A patch of leucine, valine and proline offers a binder plenty of nonpolar surface, but the amides and charged groups beside it need partners if they are to give up their water. This site on a DUF1851 domain-containing protein presented both kinds of chemistry, spread across a helix, short strands and a loop.

Target sequence: MSLKPTWADLIIEGFDPEDTTWCLSRWTWLVSGPVSPVFLSKFGDWFLRRPDGTVQRLDILEGTLTTVASSPDALQVHLNEREWQEAHLRSPLVHELYLQGKVPGQGQCYAVAPPPVLGGRLEADSILVLDIPVWQNICVQSLHQAAERSRKRWWLFWRR

Starting minibinder: MKLTLYIPATPEEAEKYRKALIEVFGVKDKKKLKVLDDSVAKGKAVYNEADEDGSVAIYPEDER

Backbone model:
């Protein structure tokens, strides 16, 4: 483990297609329109290609969707950039967790206890390993319900 | 924040969710563990946001 980690150590490829379909179908309240999954981060964030070639990152801890590469070629360049890895793959935290012996197995990812939407902190001491579909289901439902509560407060605030 | 988490009903998936929920929400109290077991058996669990001391409370779904 003295070799410099590469971006391949920071992502999850080859996740089961049926589970991928199931997980992504649950995110349609946030991710509209056609997407092609490319890979996951070690925390289960989705990297999704759009028909125009842009790649978006679905942050499953915060419930945000942002464009992180202008094309597949740009993504390949970005995957080798340290600052991009830190920003989108949480590379320092992944490396810390590996040093502690917390390494996800096949079909697993890091999870945060408690989830950040409930005040949890994204720190190694709060990180555990779960099956991807289980963590996806916890995150998507938590964020969907949090978003609906925020929408209701906005509606009530503006009612006259 | 009160969360209502729907979990798969198969016994195999339910056990995976039980373990995950205990770890993610820090369920340690025997009374809360029984409430969780009953909720998982119904395929539905209700979780509250962190209370004043930062802990997470779990409530049965069928309070309605």

All structures and outcomes here were computed rather than measured, and real binding may differ.

The 64-residue binder met the target mainly through its first strand and first helix. Each variant was compared with the parent sequence, the best design up to that point. Residues numbered above 100 belong to the target.

Thr4Ile in the first strand and Ser55Asn in the third together reduced predicted binding sharply. Position 4 kept its backbone hydrogen bond to Gln145, and position 55 had no lasting contact with the target in either form. Binder Leu3 lost its packing against Leu118, although that hardly explained so large a drop.

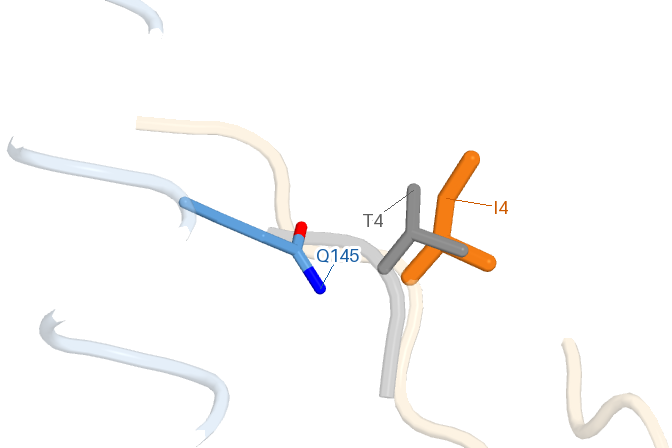
Thr4Ile beside Gln145, with the old side chain in gray, the new one in orange and the target in blue. Each close-up shows one of several predicted models, with close polar atoms joined by dashes; the description keeps to bonds found in a majority of the models.

Tyr17Glu with Ala50Asp made a far poorer predicted binder, which could not be placed reliably on the target. In the first helix, Tyr17 had rested against Val134 and Asn137 and hydrogen-bonded to the latter, while Ala50 in the second strand had grazed Leu118. Carboxylates were probably costly to bury near these nonpolar residues, but the two effects could not be separated.

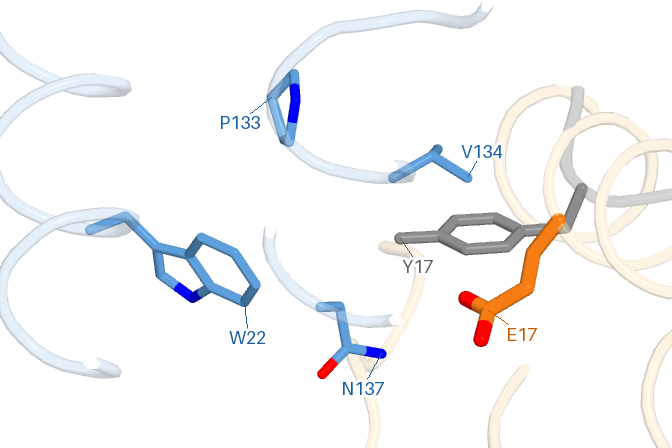
Tyr17Glu with target Trp22, Pro133, Val134 and Asn137.

Combining Thr4Ile, Thr10Lys and Asn48Phe improved predicted binding, and all three entered the parent sequence. Ile4 retained the backbone bond to Gln145, while neither Lys10, in a loop, nor Phe48, in the second strand, settled against the target. Elsewhere, binder Leu5 gained packing against Ile138, Lys16 against Asp131, and Val24 traded Trp135 for Ala113. The benefit may therefore have been indirect.

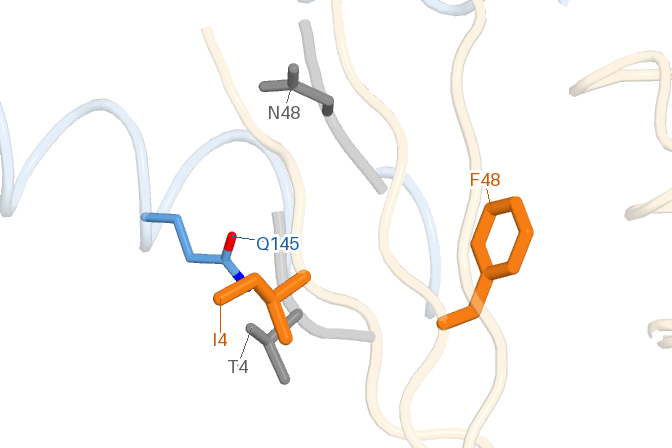
Thr4Ile and Asn48Phe, shown with target Gln145.

Leu5Ser was predicted to weaken binding greatly. From the first strand, leucine had lain against Ile138 and Gln141 on the target helix. Serine offered a hydrogen bond to Gln141 instead, apparently poor compensation for the lost hydrophobic packing.

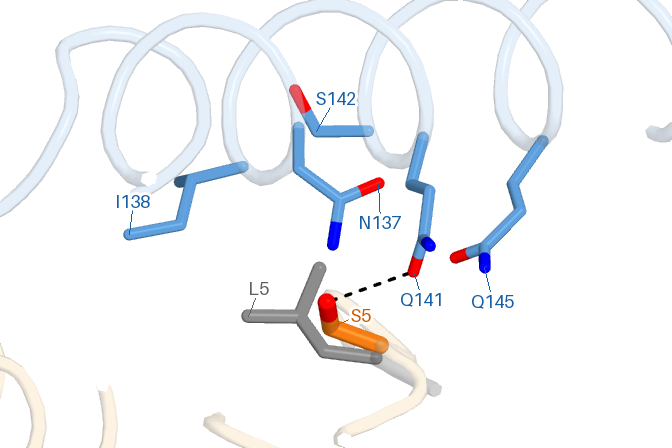
Leu5Ser among target Asn137, Ile138, Gln141, Ser142 and Gln145.

With Ser55Asn alone, predicted affinity increased, and the change was kept. Neither side chain engaged the target consistently, so the contacts gave no explanation. The parent sequence now held both changes from the unsuccessful first variant, suggesting that their effects depended on the surrounding sequence.

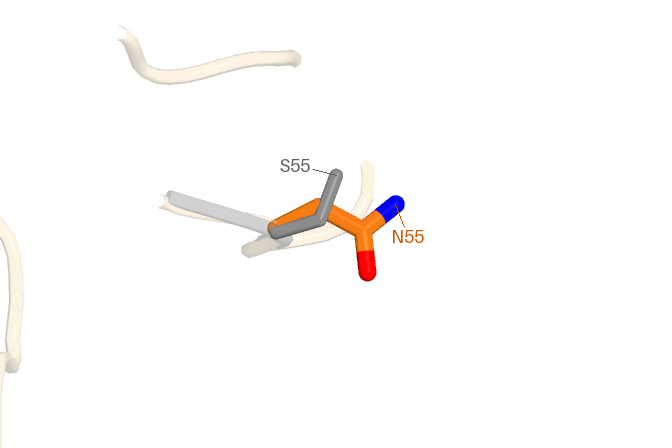
Ser55Asn, with no target residue near enough to show.

Tyr17Val plus Glu52Ile was expected to reduce affinity substantially. Valine only brushed Val134 and could not replace tyrosine's hydrogen bond to Asn137, whereas loop residue 52 still leaned on Leu118. The binder shifted, gaining packing elsewhere but losing the hydrogen bonds from its Tyr6 to Asn137 and its Lys19 to Val129. Losing the long aromatic side chain seemed the likelier cause.

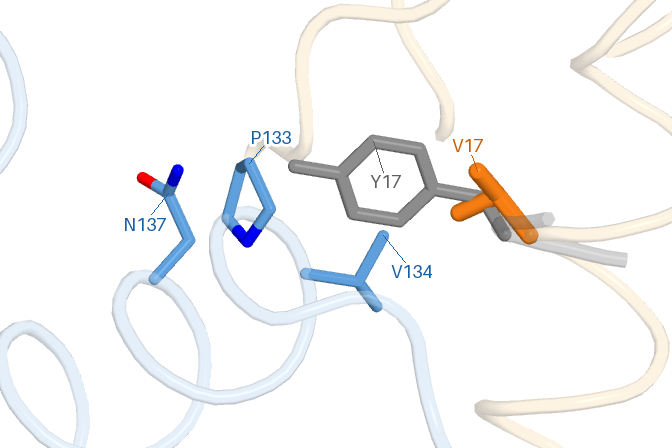
Tyr17Val facing target Pro133, Val134 and Asn137.

Lys10Val gave a poorer predicted binder. This loop position made no persistent target contact before or after. Yet Tyr6 lost its backbone bonds to Asn137 and Gln141, and Lys19 its bond to the Val129 backbone, even as Lys16 gained packing against Val134. The loop may have influenced how the neighboring strand and helix sat.

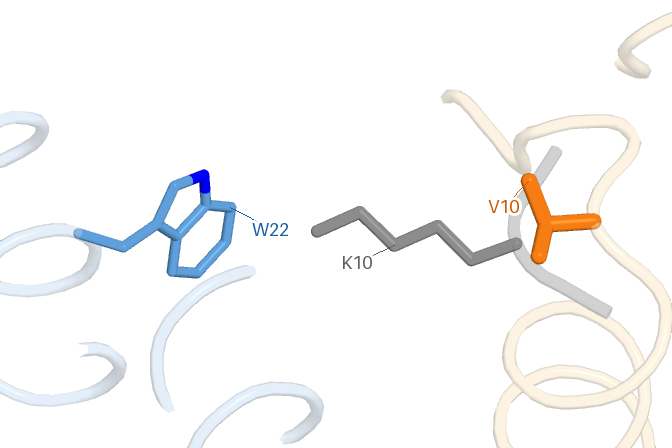
Lys10Val, shown with target Trp22.

Predicted affinity decreased steeply with Pro8Met, Ala20Tyr and Ala50Val. In the first helix, Ala20 had sat against Leu130; tyrosine also reached Pro115, Leu128, Trp135 and Ile138 and hydrogen-bonded to the Val112 backbone. Met8 added backbone bonds to Asn137 and Gln141, and Val50 pressed on Leu118. However, the binder moved, and its N-terminus lost contact with Ala146 and Arg149. The new local contacts may have come at the expense of the overall fit.

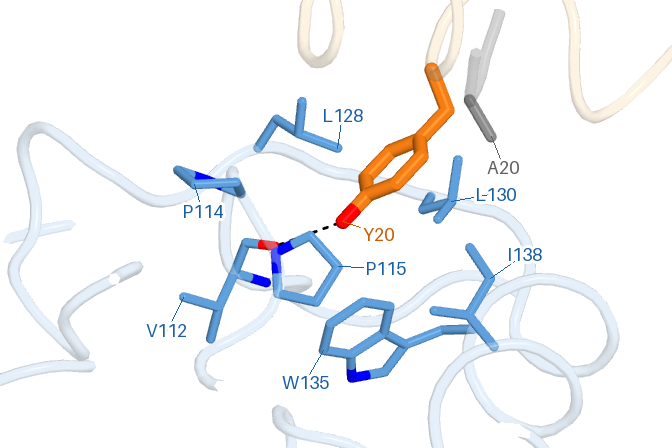
Ala20Tyr amid target Val112, Pro115, Leu128, Leu130, Trp135 and Ile138.

Ala20Arg by itself greatly reduced predicted binding, leaving no dependable bound arrangement. Where alanine's methyl group had fitted against Leu130, there was probably too little room for arginine, whose charge would also be expensive to bury.

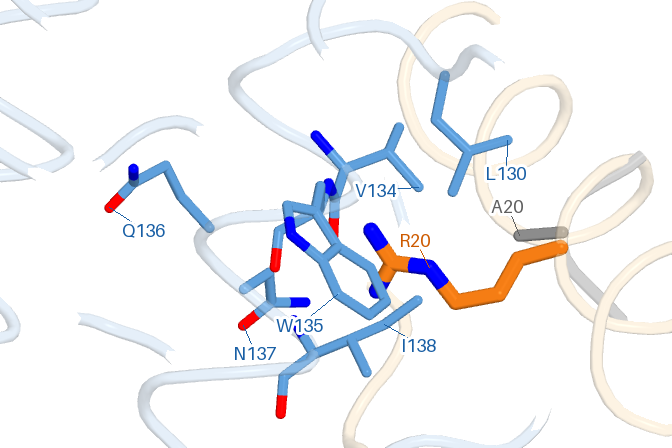
Ala20Arg overlaid on the parent's pose, with target residues including Leu130, Val134, Trp135 and Ile138.

Glu23Phe and Asp51Leu were together predicted to weaken binding. Glu23, in the first helix, had packed against Leu128, but phenylalanine merely skimmed that residue and Ala113. Position 51 in the second strand stayed at the fringe of Leu118. Extra hydrophobicity thus brought no closer packing.

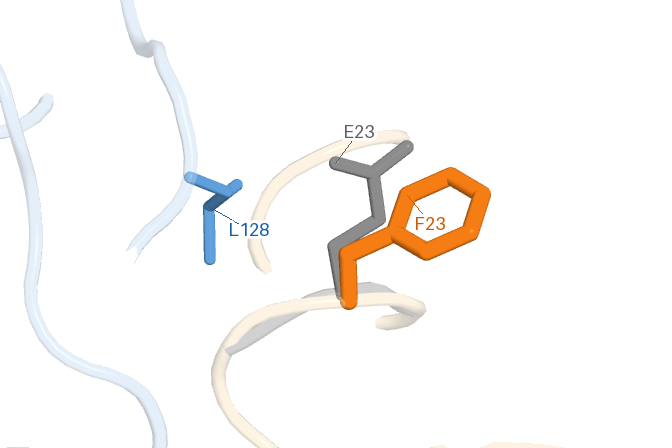
Glu23Phe next to target Leu128.

The variant carrying Lys10Phe and Phe25Val was a much poorer predicted binder. Phe25 in the first helix had nestled against Pro115, Leu118 and Ile138, while valine made only glancing contact with Pro114, Pro115 and Leu118. Position 10 still had no stable partner. Despite some new packing elsewhere, the binder's N-terminus let go of Ala146 and Arg149. Valine was plausibly too short to fill the ring's place.

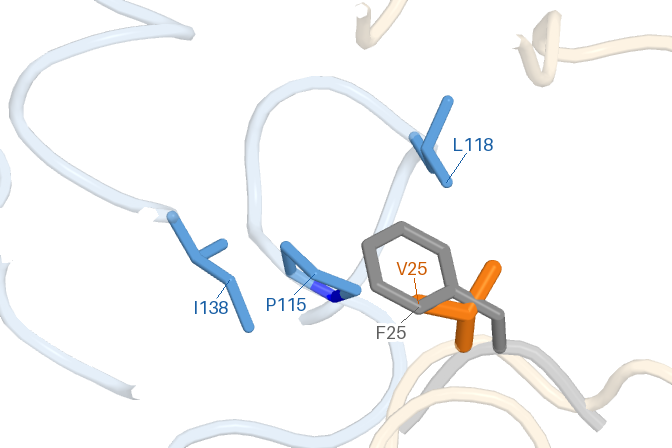
Phe25Val with target Pro115, Leu118 and Ile138.

Tyr6Leu, Tyr17Asn and Ala20Phe were expected to reduce affinity severely, and the binder's placement became uncertain. The parent had used Tyr6 for backbone bonds to Asn137 and Gln141, Tyr17 to cover Val134, and Ala20 to meet Leu130. Shrinking residue 17 and enlarging residue 20 both echoed earlier losses, though no single change could be blamed.

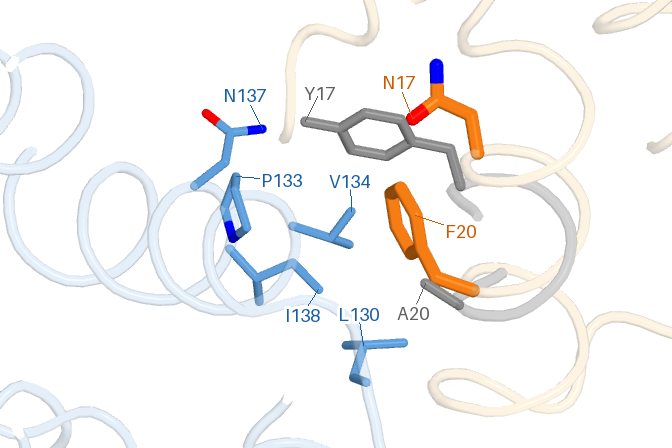
Ala20Phe and Tyr17Asn with target Leu130, Pro133, Val134, Asn137 and Ile138.

Predicted binding was essentially unchanged by Tyr6Lys, Ala41Lys and Val56Asn, which were not kept. Lys6 preserved the bonds to Asn137 and Gln141, as befits interactions made through the backbone. Positions 41 in the second helix and 56 in the third strand remained without regular target contacts.

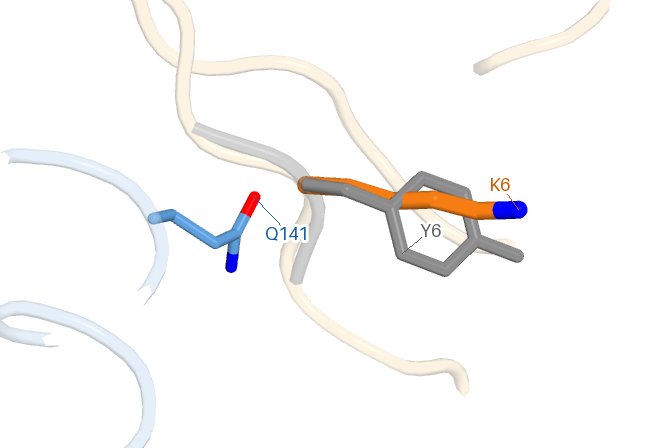
Tyr6Lys beside target Gln141.

With Lys2Asp, Lys16Trp and Glu52Trp, predicted affinity decreased. Trp16 replaced the first helix's salt bridge to Asp131 with a hydrogen bond and spread onto Pro133 and Val134, while Trp52 extended from Leu118 to Val117 and Gly119. But Asp2 lacked the backbone bond that Lys2 had made to Arg149, Met1 slipped off Ala146 and Arg149, and Glu23 left Leu128. Those losses may have outweighed the added aromatic packing.

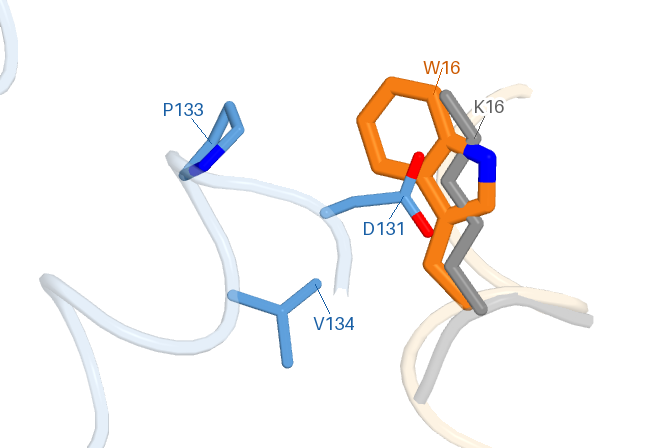
Lys16Trp against target Asp131, Pro133 and Val134.

Pairing Leu5Phe with Val24Thr was predicted to weaken binding markedly. Phe5 kept Ile138 and Gln141 as neighbors and added Ser142. In the first helix, Thr24 retained Ala113, Leu128 and Leu130 but lost Pro115. A hydroxyl in this nonpolar patch, crowding by the larger ring, or both could have been responsible.

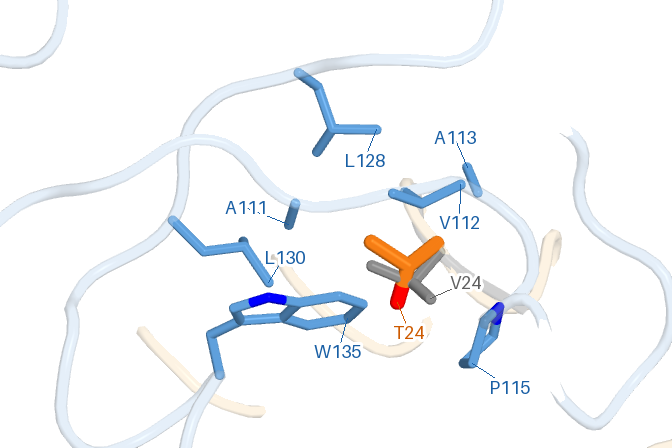
Val24Thr among target residues including Ala113, Pro115, Leu128 and Leu130.

Lys16Ala with Glu23Val left predicted affinity about level, and the parent sequence stood. Ala16 gave up the salt bridge but touched Asp131 and Val134, and Val23 maintained the packing against Leu128. Neither charge appeared essential.

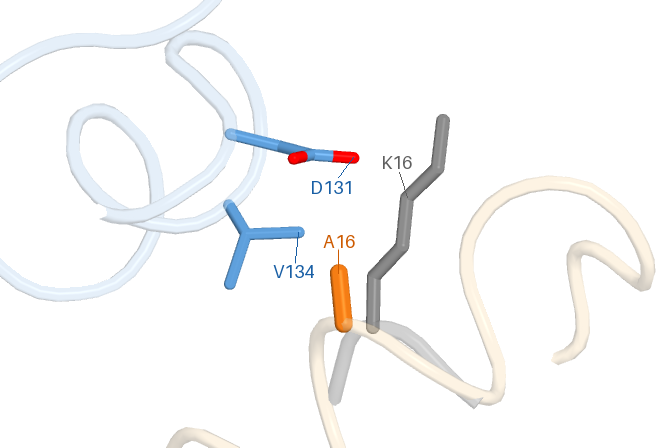
Lys16Ala near target Asp131 and Val134.

Lys16Met made little difference to predicted binding and was not adopted. Methionine lay against Asp131 and Val134 with no salt bridge, and binder Glu23 lost its Leu128 contact. Ion pairs compete with hydration, which may explain why modest packing served about as well.

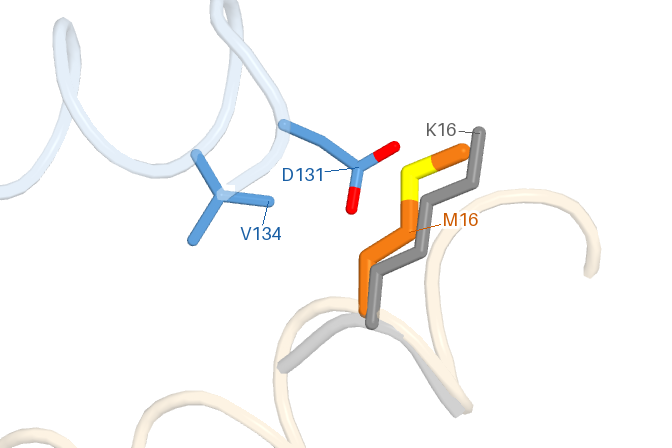
Lys16Met near target Asp131 and Val134.

Asp37Glu in the second helix and Val56Thr in the third strand were together expected to enhance affinity, and both were kept. Neither position held a sustained contact with the target before or after, so the interface did not account for the gain.

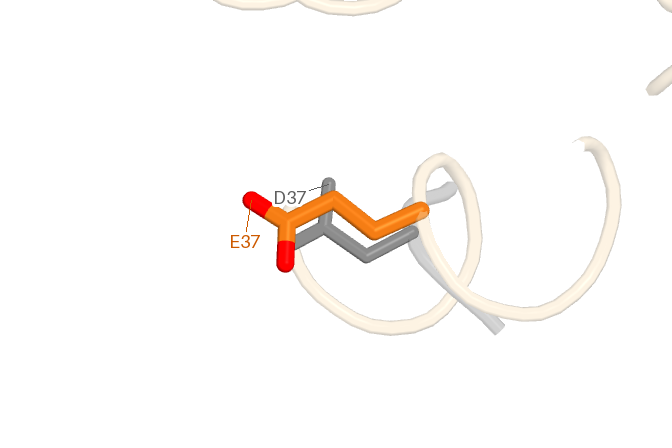
Asp37Glu, with no target residue close enough to draw.

The best design overall carried Thr4Ile, Thr10Lys, Asp37Glu, Asn48Phe, Ser55Asn and Val56Thr, and was a far better predicted binder than the start, with a confidently modelled interface.

Final sequence: MKLILYIPAKPEEAEKYRKALIEVFGVKDKKKLKVLEDSVAKGKAVYFEADEDGNTAIYPEDER

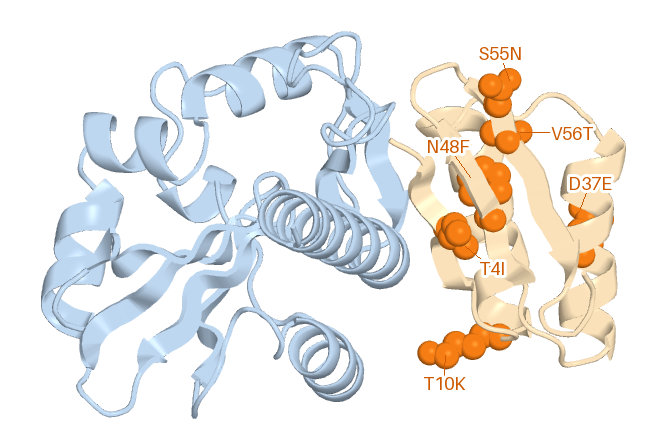
The final complex, with the target in pale blue, the binder in pale orange and side chains that differ from the start as orange spheres.

The predictions favored preserving the original interface side chains, with gains coming mostly from changes outside the contact surface. Along the target helix, they favored a strand making backbone hydrogen bonds from binder positions 2, 4 and 6 to Arg149, Gln145, Gln141 and Asn137, supported by nonpolar Met1, Leu3 and Leu5. On the binder helix, they preferred tyrosine at 17 for Val134 and Asn137, a small alanine at 20 against Leu130, and hydrophobic Val24 and Phe25 around Pro115, although the evidence for 17, 24 and 25 came only from combined changes.

The side chains at binder positions 6 and 16 had more freedom, and the salt bridge to Asp131 looked dispensable. The predictions argued against a small polar residue at 5, bulk at 20, shortening the aromatics at 17 and 25, and extra packing that came at the cost of the strand's backbone bonds.